Interviewer: The target is the transcription regulator TrmB N-terminal domain-containing protein from Methanopyri.

Target sequence: MRDLRPITVELKHGVAELTPEKVLSCTFGISEEAARAYILMLKREEEAPFTVEEVGELMNRSRSVAQRALQALMEVGLVKREPRILPRGGRRYLYTPVSWEVARKLGKDNVRRICETIERWFDEFELEEAEGGEKDVGEAPVQG

Starting minibinder: MSRLDRFFVKLFAYIAREAVRAGDRQMLRMVHNFTYFIARLRGYSSEEAERIADDVIEAAFRQ

Predicted complex (target, then binder):
Amino acid sequence: MRDLRPITVELKHGVAELTPEKVLSCTFGISEEAARAYILMLKREEEAPFTVEEVGELMNRSRSVAQRALQALMEVGLVKREPRILPRGGRRYLYTPVSWEVARKLGKDNVRRICETIERWFDEFELEEAEGGEKDVGEAPVQG
Amino acid sequence: MSRLDRFFVKLFAYIAREAVRAGDRQMLRMVHNFTYFIARLRGYSSEEAERIADDVIEAAFRQ
């Protein structure tokens, strides 16, 4: 797996670090901690699948924190869960991170959905004549 | 808040409103996180950035 390195972004007031956790958090709609859990699992992809307890150990966090992170990751498609029947009855779940190649594609698809929403504004917006010059109509980019 | 900052807030509020219409809860969370992150990059404190992001989402439900 390729090493995920921070990207430096120049800003009006300074330089901010664009970490993998922040990028995944934004592009998947998850917490940075859930994103960190995914990255930690990816770094040990060959050891998958993991129990909730093992993910907690990877994160150095409690089982409940790990469980919430895994739930969020499943909801956005970054982790797959499978049931395992225990020898004495009952069940527990095992968790596998999707490969980085799959995650890359999913993240790009999510960004595309945002862009498509903006494109629909252009498709549906109608400029009305002689309406008194209203300027509060969800207008496109502002001249800086 | 600068003119540019007001533009980004309005843009993300529009996207959030469309996400509400579509029932796309993931997109709402994405908008919240993008708004927060961009506000932090623009120099707002963590408390201010969280308030801005919350306001964007709240406005989407008000119509």

Designer: However plausible they seem, all the structures and binding effects here are computed, not measured.

Interviewer: The first variant changes binder Phe7 to Ile and Arg29 to Ile. Phe7 has no steady partner, while Arg29 rests against target Gly29 and hydrogen-bonds to its backbone. Would this strengthen the grip?

Designer: No, the predicted grip is far weaker, and no reliable bound structure emerges. Ile cannot make arginine's side-chain hydrogen bond, which may matter, but either replacement could be responsible.

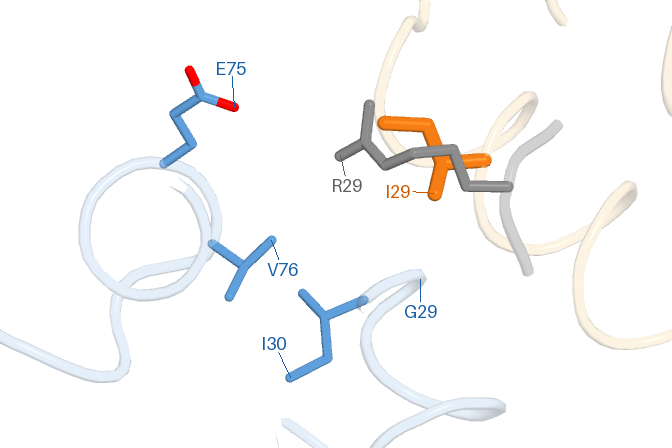
Binder Arg29 to Ile near target Gly29 and Glu75, with the old side chain gray, the new one orange and target residues blue. Throughout, dashed lines are the polar contacts of just the one model drawn; some don't hold up in repeat predictions, and the text doesn't count them.

Interviewer: Back on the starting binder, take Ile15 to Met and Arg42 to Pro. Only Ile15 has a steady contact, with target Ile118. How do you classify this variant?

Designer: As strongly affinity-reducing in the prediction, with no trustworthy placement on the target. Proline may disrupt the binder's second helix, so Met15 cannot be judged separately.

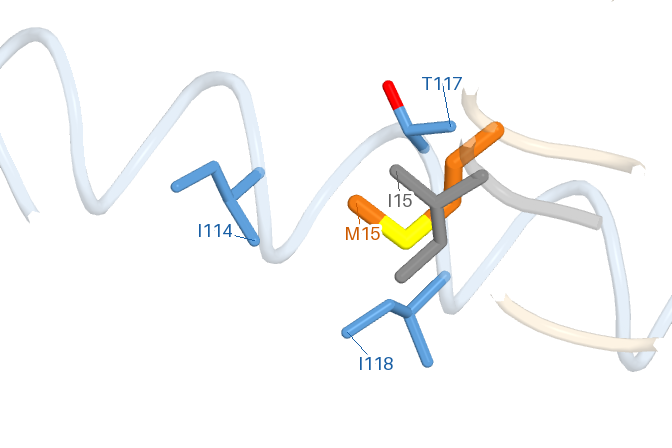
Binder Ile15 to Met beside target Ile114, Thr117 and Ile118.

Interviewer: Characterise the outcome of binder Phe7 to Leu, Lys10 to His and Tyr44 to His. None of the old residues touches the target consistently.

Designer: Improved predicted binding, so this becomes the template, the design that further replacements build on. The binder shifts, Leu7 and His10 meet target Phe125, and His10 hydrogen-bonds to target Trp121. His44 finds no partner. Binder Leu11 also gains target Trp121, and binder Tyr14 reaches target Arg120 and Glu124, although contacts with target Phe28 disappear. Covering the exposed aromatic rings probably outweighs that loss.

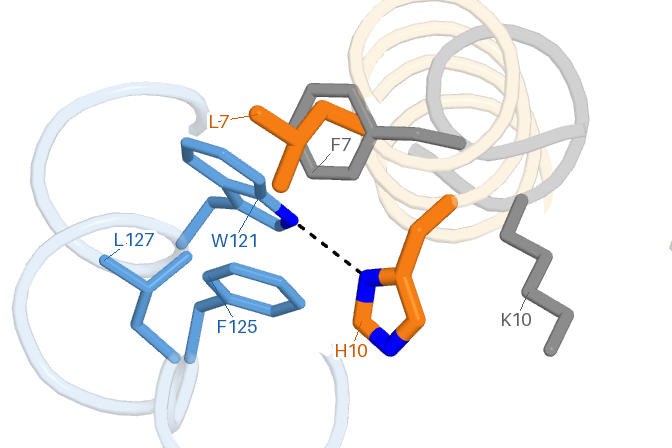
Binder Lys10 to His and Phe7 to Leu near target Trp121 and Phe125, with the old binder laid onto the new pose.

Interviewer: Now binder His10 to Ser and Ile15 to Leu. His10 holds those target aromatics, and Ile15 touches target Ile114, Thr117 and Ile118. A better or a worse binder?

Designer: A much worse one is predicted, without a dependable bound arrangement. Serine is probably too short to replace the histidine ring, though the pairing leaves the cause open.

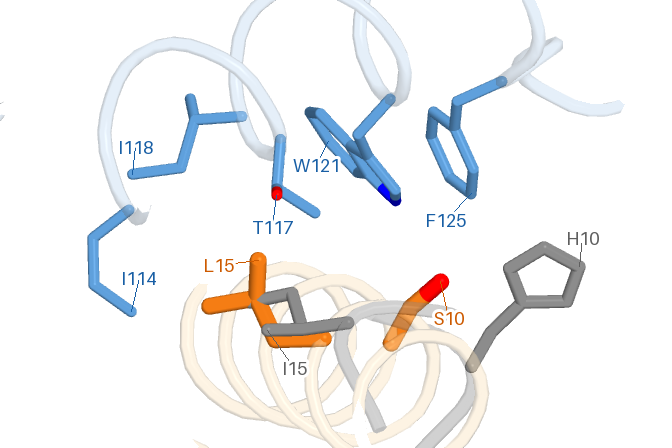
Binder Ile15 to Leu and His10 to Ser near target Ile118, Trp121 and Phe125.

Interviewer: Consider binder Arg6 to Ile, Leu11 to His and Met30 to Thr. Arg6 grazes target Ala130, Leu11 contacts target Ile118 and Trp121, and Met30 spans target Thr27, Asn110 and Ile114. Would the grip tighten?

Designer: No, it is expected to weaken greatly, and no convincing complex forms. Putting polar side chains at two hydrophobic interface positions is the likely problem.

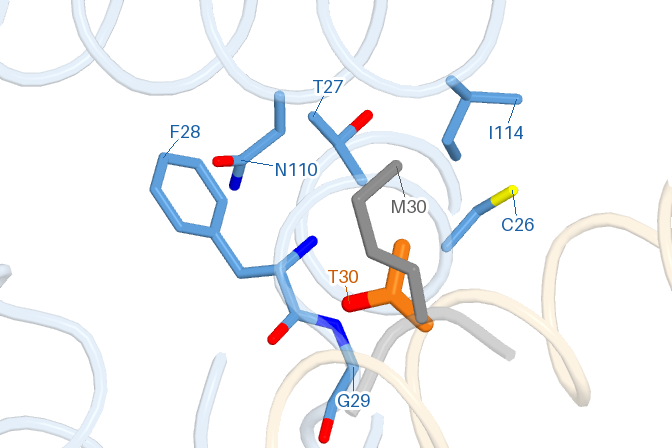
Binder Met30 to Thr among target Thr27, Asn110 and Ile114.

Interviewer: Classify binder Ile15 to Leu with His32 to Tyr. Ile15 lies against target Ile114, Thr117 and Ile118, while His32 has no lasting contact.

Designer: Predicted to be affinity-enhancing, and both replacements enter the template. Leu15 keeps target Thr117 and Ile118, and Tyr32 remains unengaged. Binder Gln26 and Arg29 recover backbone hydrogen bonds to target Phe28 and Gly29, giving up a hydrogen bond to target Val76 and a salt bridge to target Glu75. Leucine may suit the helix better, though its share is unresolved. Its acceptance here points to Ser10 as the earlier liability.

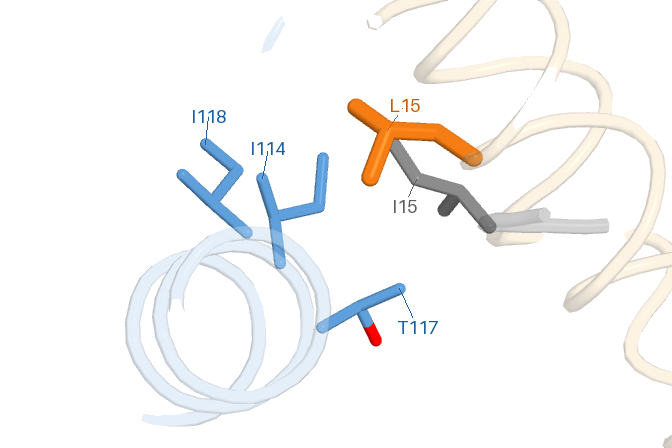
Binder Ile15 to Leu beside target Ile114, Thr117 and Ile118.

Interviewer: What is the outcome of binder Phe8 to Leu and Met27 to Phe? Phe8 lacks a steady partner, and Met27 touches target Ile114 and Thr117.

Designer: Computed binding improves, making this the template. Phe27 keeps both contacts and adds target Arg113, while Leu8 makes none and binder Arg29 loses its backbone bond. The broad ring plausibly covers this target helix better, but Leu8 could help indirectly.

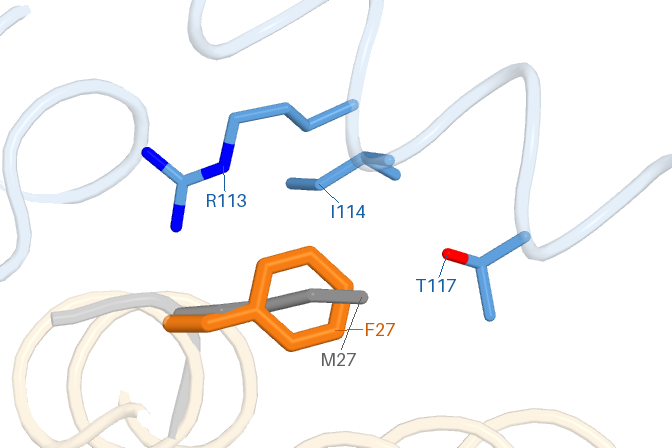
Binder Met27 to Phe beside target Arg113, Ile114 and Thr117.

Interviewer: Are binder Arg21 to Lys and Phe34 to Lys worth making? Arg21 has no regular contact, and Phe34 sits against target Cys26, Thr27 and Ile114.

Designer: Probably not. Binding is predicted to fall steeply, leaving the binder's position uncertain. Burying lysine's charge against this largely nonpolar patch is probably costly.

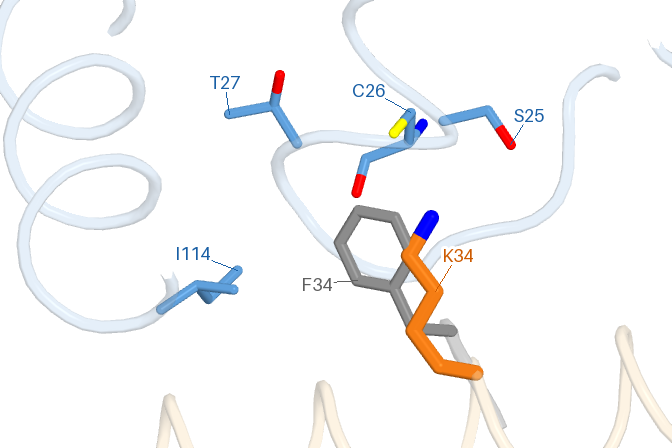
Binder Phe34 to Lys near target Cys26, Thr27 and Ile114.

Interviewer: Take binder Arg6 to Gln and Leu41 to Met. Arg6 now has no stable partner, and Leu41 touches the target's Leu11. Better or worse?

Designer: Far worse, as modelled. Met41 keeps that contact and binder Arg29 regains its backbone bond, but binder Leu7 loses target Trp121 and Phe125, and binder His10 loses its hydrogen bond. That loosening may explain the drop, though the contacts don't show how either replacement causes it.

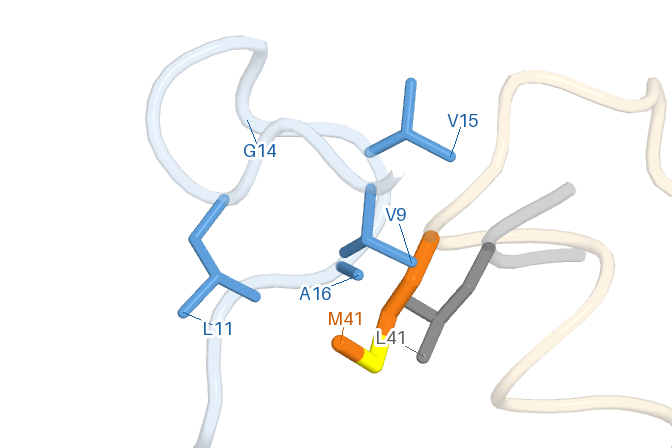
Binder Leu41 to Met near target Val9, Leu11 and Ala16.

Interviewer: Would binder Leu4 to Ile and Arg25 to Gly strengthen the grip? Neither old residue steadily engages the target.

Designer: No, predicted binding stays roughly where it is, and the template is unchanged. Binder Arg29 recovers its bond to target Gly29, but the new residues also lack steady contacts, which probably explains the tolerance.

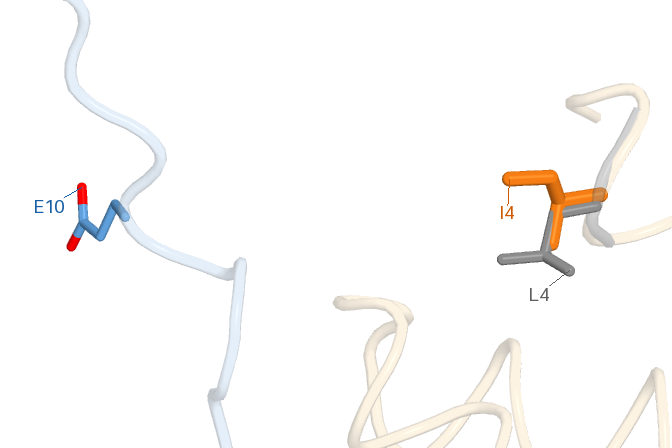
Binder Leu4 to Ile, shown with target Glu10.

Interviewer: How would you classify binder Phe34 to Ile with Tyr36 to Glu? Phe34 covers target Cys26, Thr27 and Ile114, while Tyr36 has no consistent contact.

Designer: Affinity-enhancing by prediction, and both are carried into the template. Ile34 retains only target Cys26, Glu36 forms a salt bridge with target Lys22, and binder Asn33 loses one hydrogen bond to target Ser25. The charge pair may supply the gain while Ile keeps position 34 hydrophobic, but their effects aren't separated.

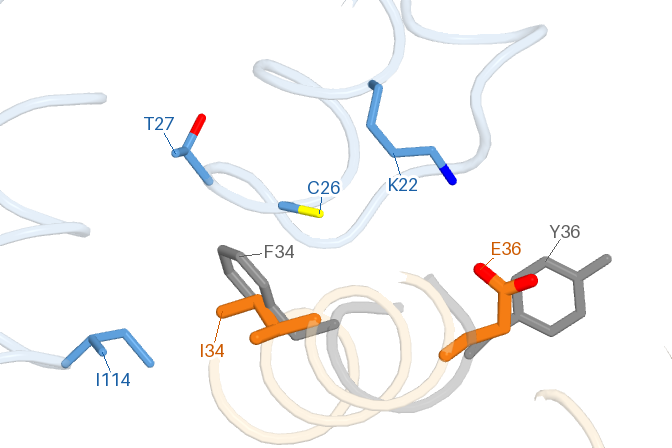
Binder Phe34 to Ile and Tyr36 to Glu near target Lys22 and Cys26.

Interviewer: Characterise binder Met30 to Tyr, Asn33 to Tyr and Phe37 to Asn. Met30 nestles among target Thr27, Phe28, Gly29, Asn110 and Ile114. Asn33 bonds to the target backbone at Ser25 and Ile30, and Phe37 meets target Leu18 and Lys22.

Designer: Severely impaired predicted binding, with no credible bound structure. The tyrosines may crowd closely fitted sites, while Asn37 offers much less hydrophobic surface.

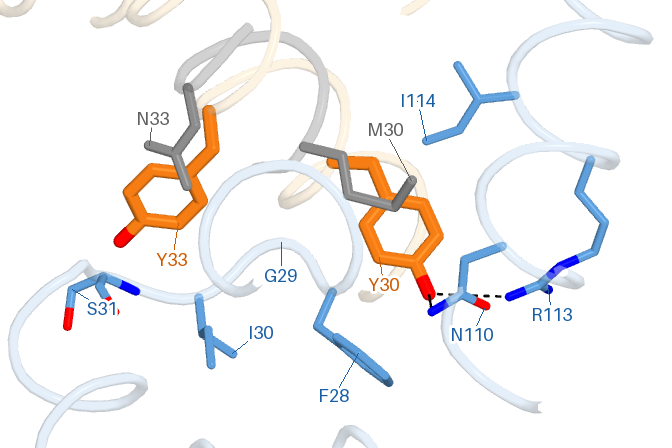
Binder Met30 to Tyr and Asn33 to Tyr near target Gly29, Ile30 and Ile114.

Interviewer: Are binder Tyr14 to Ser and Asp24 to Asn worthwhile? Tyr14 lies across target Thr117, Arg120, Trp121 and Glu124, hydrogen-bonding to the last. Asp24 forms a salt bridge with target Arg113.

Designer: Probably not, since a large loss of binding is expected and no clear docking position remains. Removing both a broad ring and a complementary charge likely costs too much.

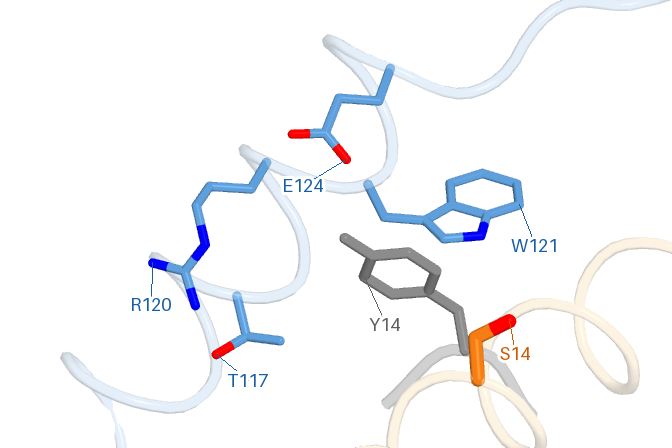
Binder Tyr14 to Ser near target Arg120, Trp121 and Glu124.

Interviewer: Do binder His10 to Tyr, Tyr14 to Leu and Asn33 to Val make it better or worse? The old residues hydrogen-bond to target Trp121, target Glu124 and the target backbone, respectively.

Designer: Much worse in the prediction, and the complex is too uncertain to describe. Leu and Val cannot make side-chain hydrogen bonds, and Tyr10 may be too large. Any of these could contribute.

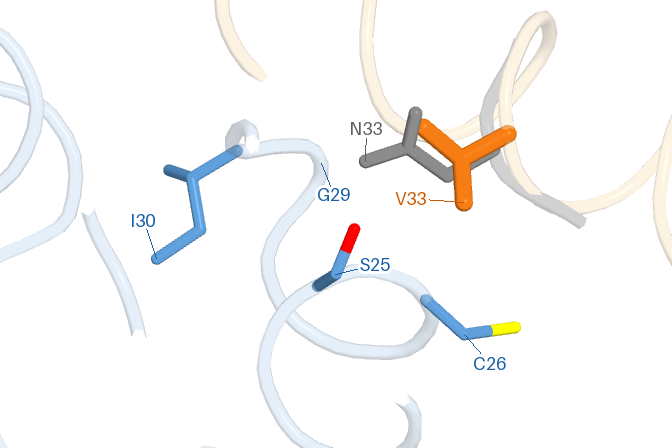
Binder Asn33 to Val near target Ser25, Cys26 and Ile30.

Interviewer: Would binder His10 to Tyr with Arg29 to Thr strengthen the hold? His10 engages target Trp121 and Phe125, and Arg29 bonds to the backbone of target Gly29.

Designer: No, the modelled hold is far weaker. Tyr10 has no steady contact, and Thr29 touches target Gly29 without the bond. Binder Leu7 loses both target aromatics and binder Tyr14 loses target Arg120, although binder Gln26 gains a hydrogen bond to target Arg113. Tyrosine may fit poorly where histidine sits, but Thr29 could share the blame.

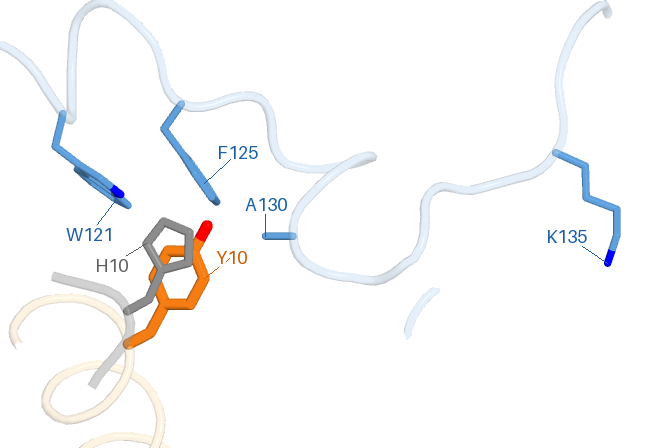
Binder His10 to Tyr near target Trp121 and Phe125.

Interviewer: Classify binder Tyr14 to Ile with Arg40 to Leu. Tyr14 spans target Thr117, Arg120, Trp121 and Glu124, while Arg40 sits near the similarly charged target Lys22.

Designer: Sharply affinity-reducing, as computed. The binder shifts, Ile14 keeps only target Trp121, and Leu40 has no partner. The binder's second helix gains contacts, but its Leu7 leaves the target aromatics and its His10 loses the hydrogen bond. Losing the tyrosine probably outweighs any relief of charge repulsion.

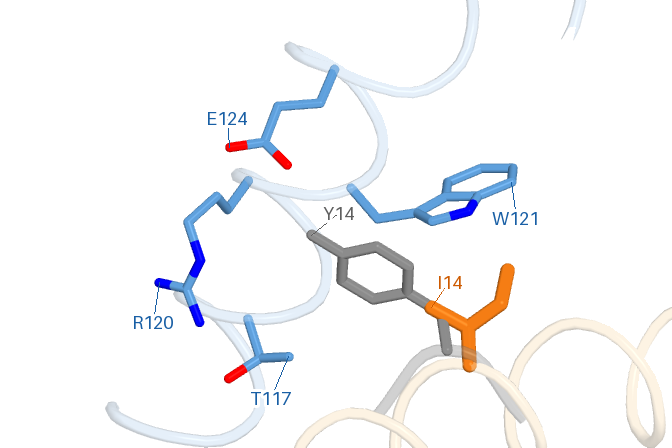
Binder Tyr14 to Ile near target Thr117, Trp121 and Glu124.

Interviewer: What happens with binder Tyr14 to Phe and Phe37 to His? Tyr14 has those same partners, and Phe37 leans on target Leu18 and Lys22.

Designer: Predicted binding is greatly impaired. Phe14 preserves the packing but lacks the hydroxyl that bonds to target Glu124. His37 trades target Leu18 for Cys26, and binder Glu36 loses its salt bridge. The hydroxyl may matter, but so may the disturbance around position 37.

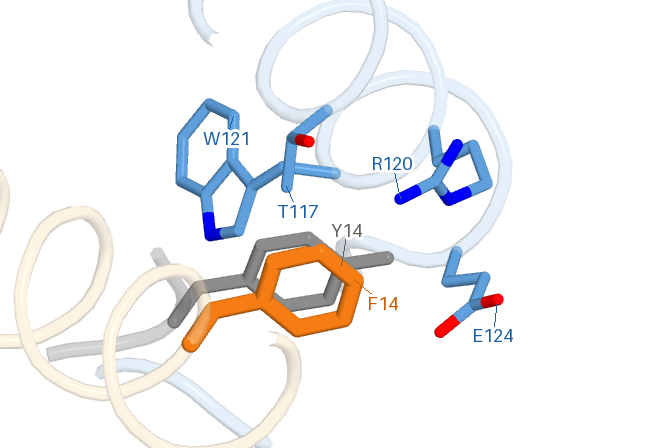
Binder Tyr14 to Phe near target Arg120, Trp121 and Glu124.

Interviewer: Is binder Glu18 to Tyr with Phe27 to Ser worth it? Glu18 touches target Thr117 and forms a salt bridge with target Arg120. Phe27 covers target Arg113, Ile114 and Thr117.

Designer: Probably not, as binding is predicted to drop a long way. Tyr18 keeps both partners, with a hydrogen bond replacing the salt bridge. Ser27 only brushes target Arg113, and binder Leu7 loses target Trp121. Lost packing at position 27 is a likely cause, perhaps compounded by the missing charge.

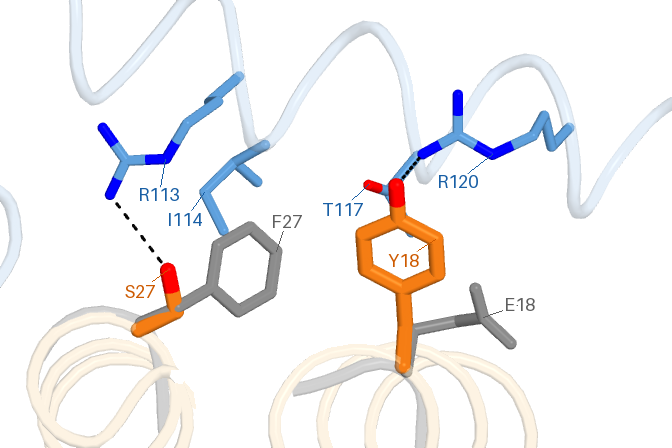
Binder Glu18 to Tyr and Phe27 to Ser near target Arg113, Thr117 and Arg120.

Interviewer: Which design comes out best overall?

Designer: The template carrying Leu7, Leu8, His10, Leu15, Phe27, Tyr32, Ile34, Glu36 and His44. It is predicted to bind far better than the start, with a confidently modelled interface.

Its sequence: MSRLDRLLVHLFAYLAREAVRAGDRQFLRMVYNITEFIARLRGHSSEEAERIADDVIEAAFRQ

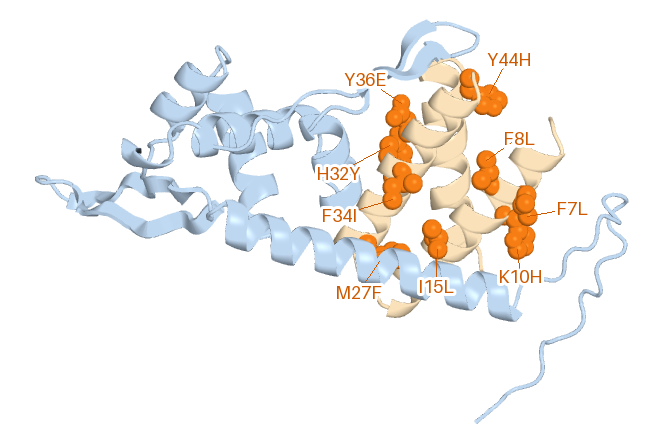
The whole final complex, with the target pale blue, the binder pale orange and side chains that differ from the start as orange spheres.

Interviewer: What does this target want from a binder?

Designer: The predictions favor two helices with a hydrophobic face and well-placed polar groups, though replacements come in combinations, so individual roles are inferred. On the binder's first helix, leucines at 7, 11 and 15 cover target Ile118, Trp121 and Phe125. His10 and Tyr14 supply rings that both pack and hydrogen-bond, to target Trp121 and Glu124 respectively.

On the second helix, the predictions favor a large hydrophobic residue at 27, Met at 30, a nonpolar residue at 34 and Phe at 37, with Gln26, Arg29 and Asn33 bonding to the target backbone. Acidic binder residues at 18, 24 and 36 complement target Arg120, Arg113 and Lys22.

They disfavor polar or charged residues in the hydrophobic face, proline within a helix, and replacements that give up the hydrogen bonds of binder His10, Tyr14 or Asn33.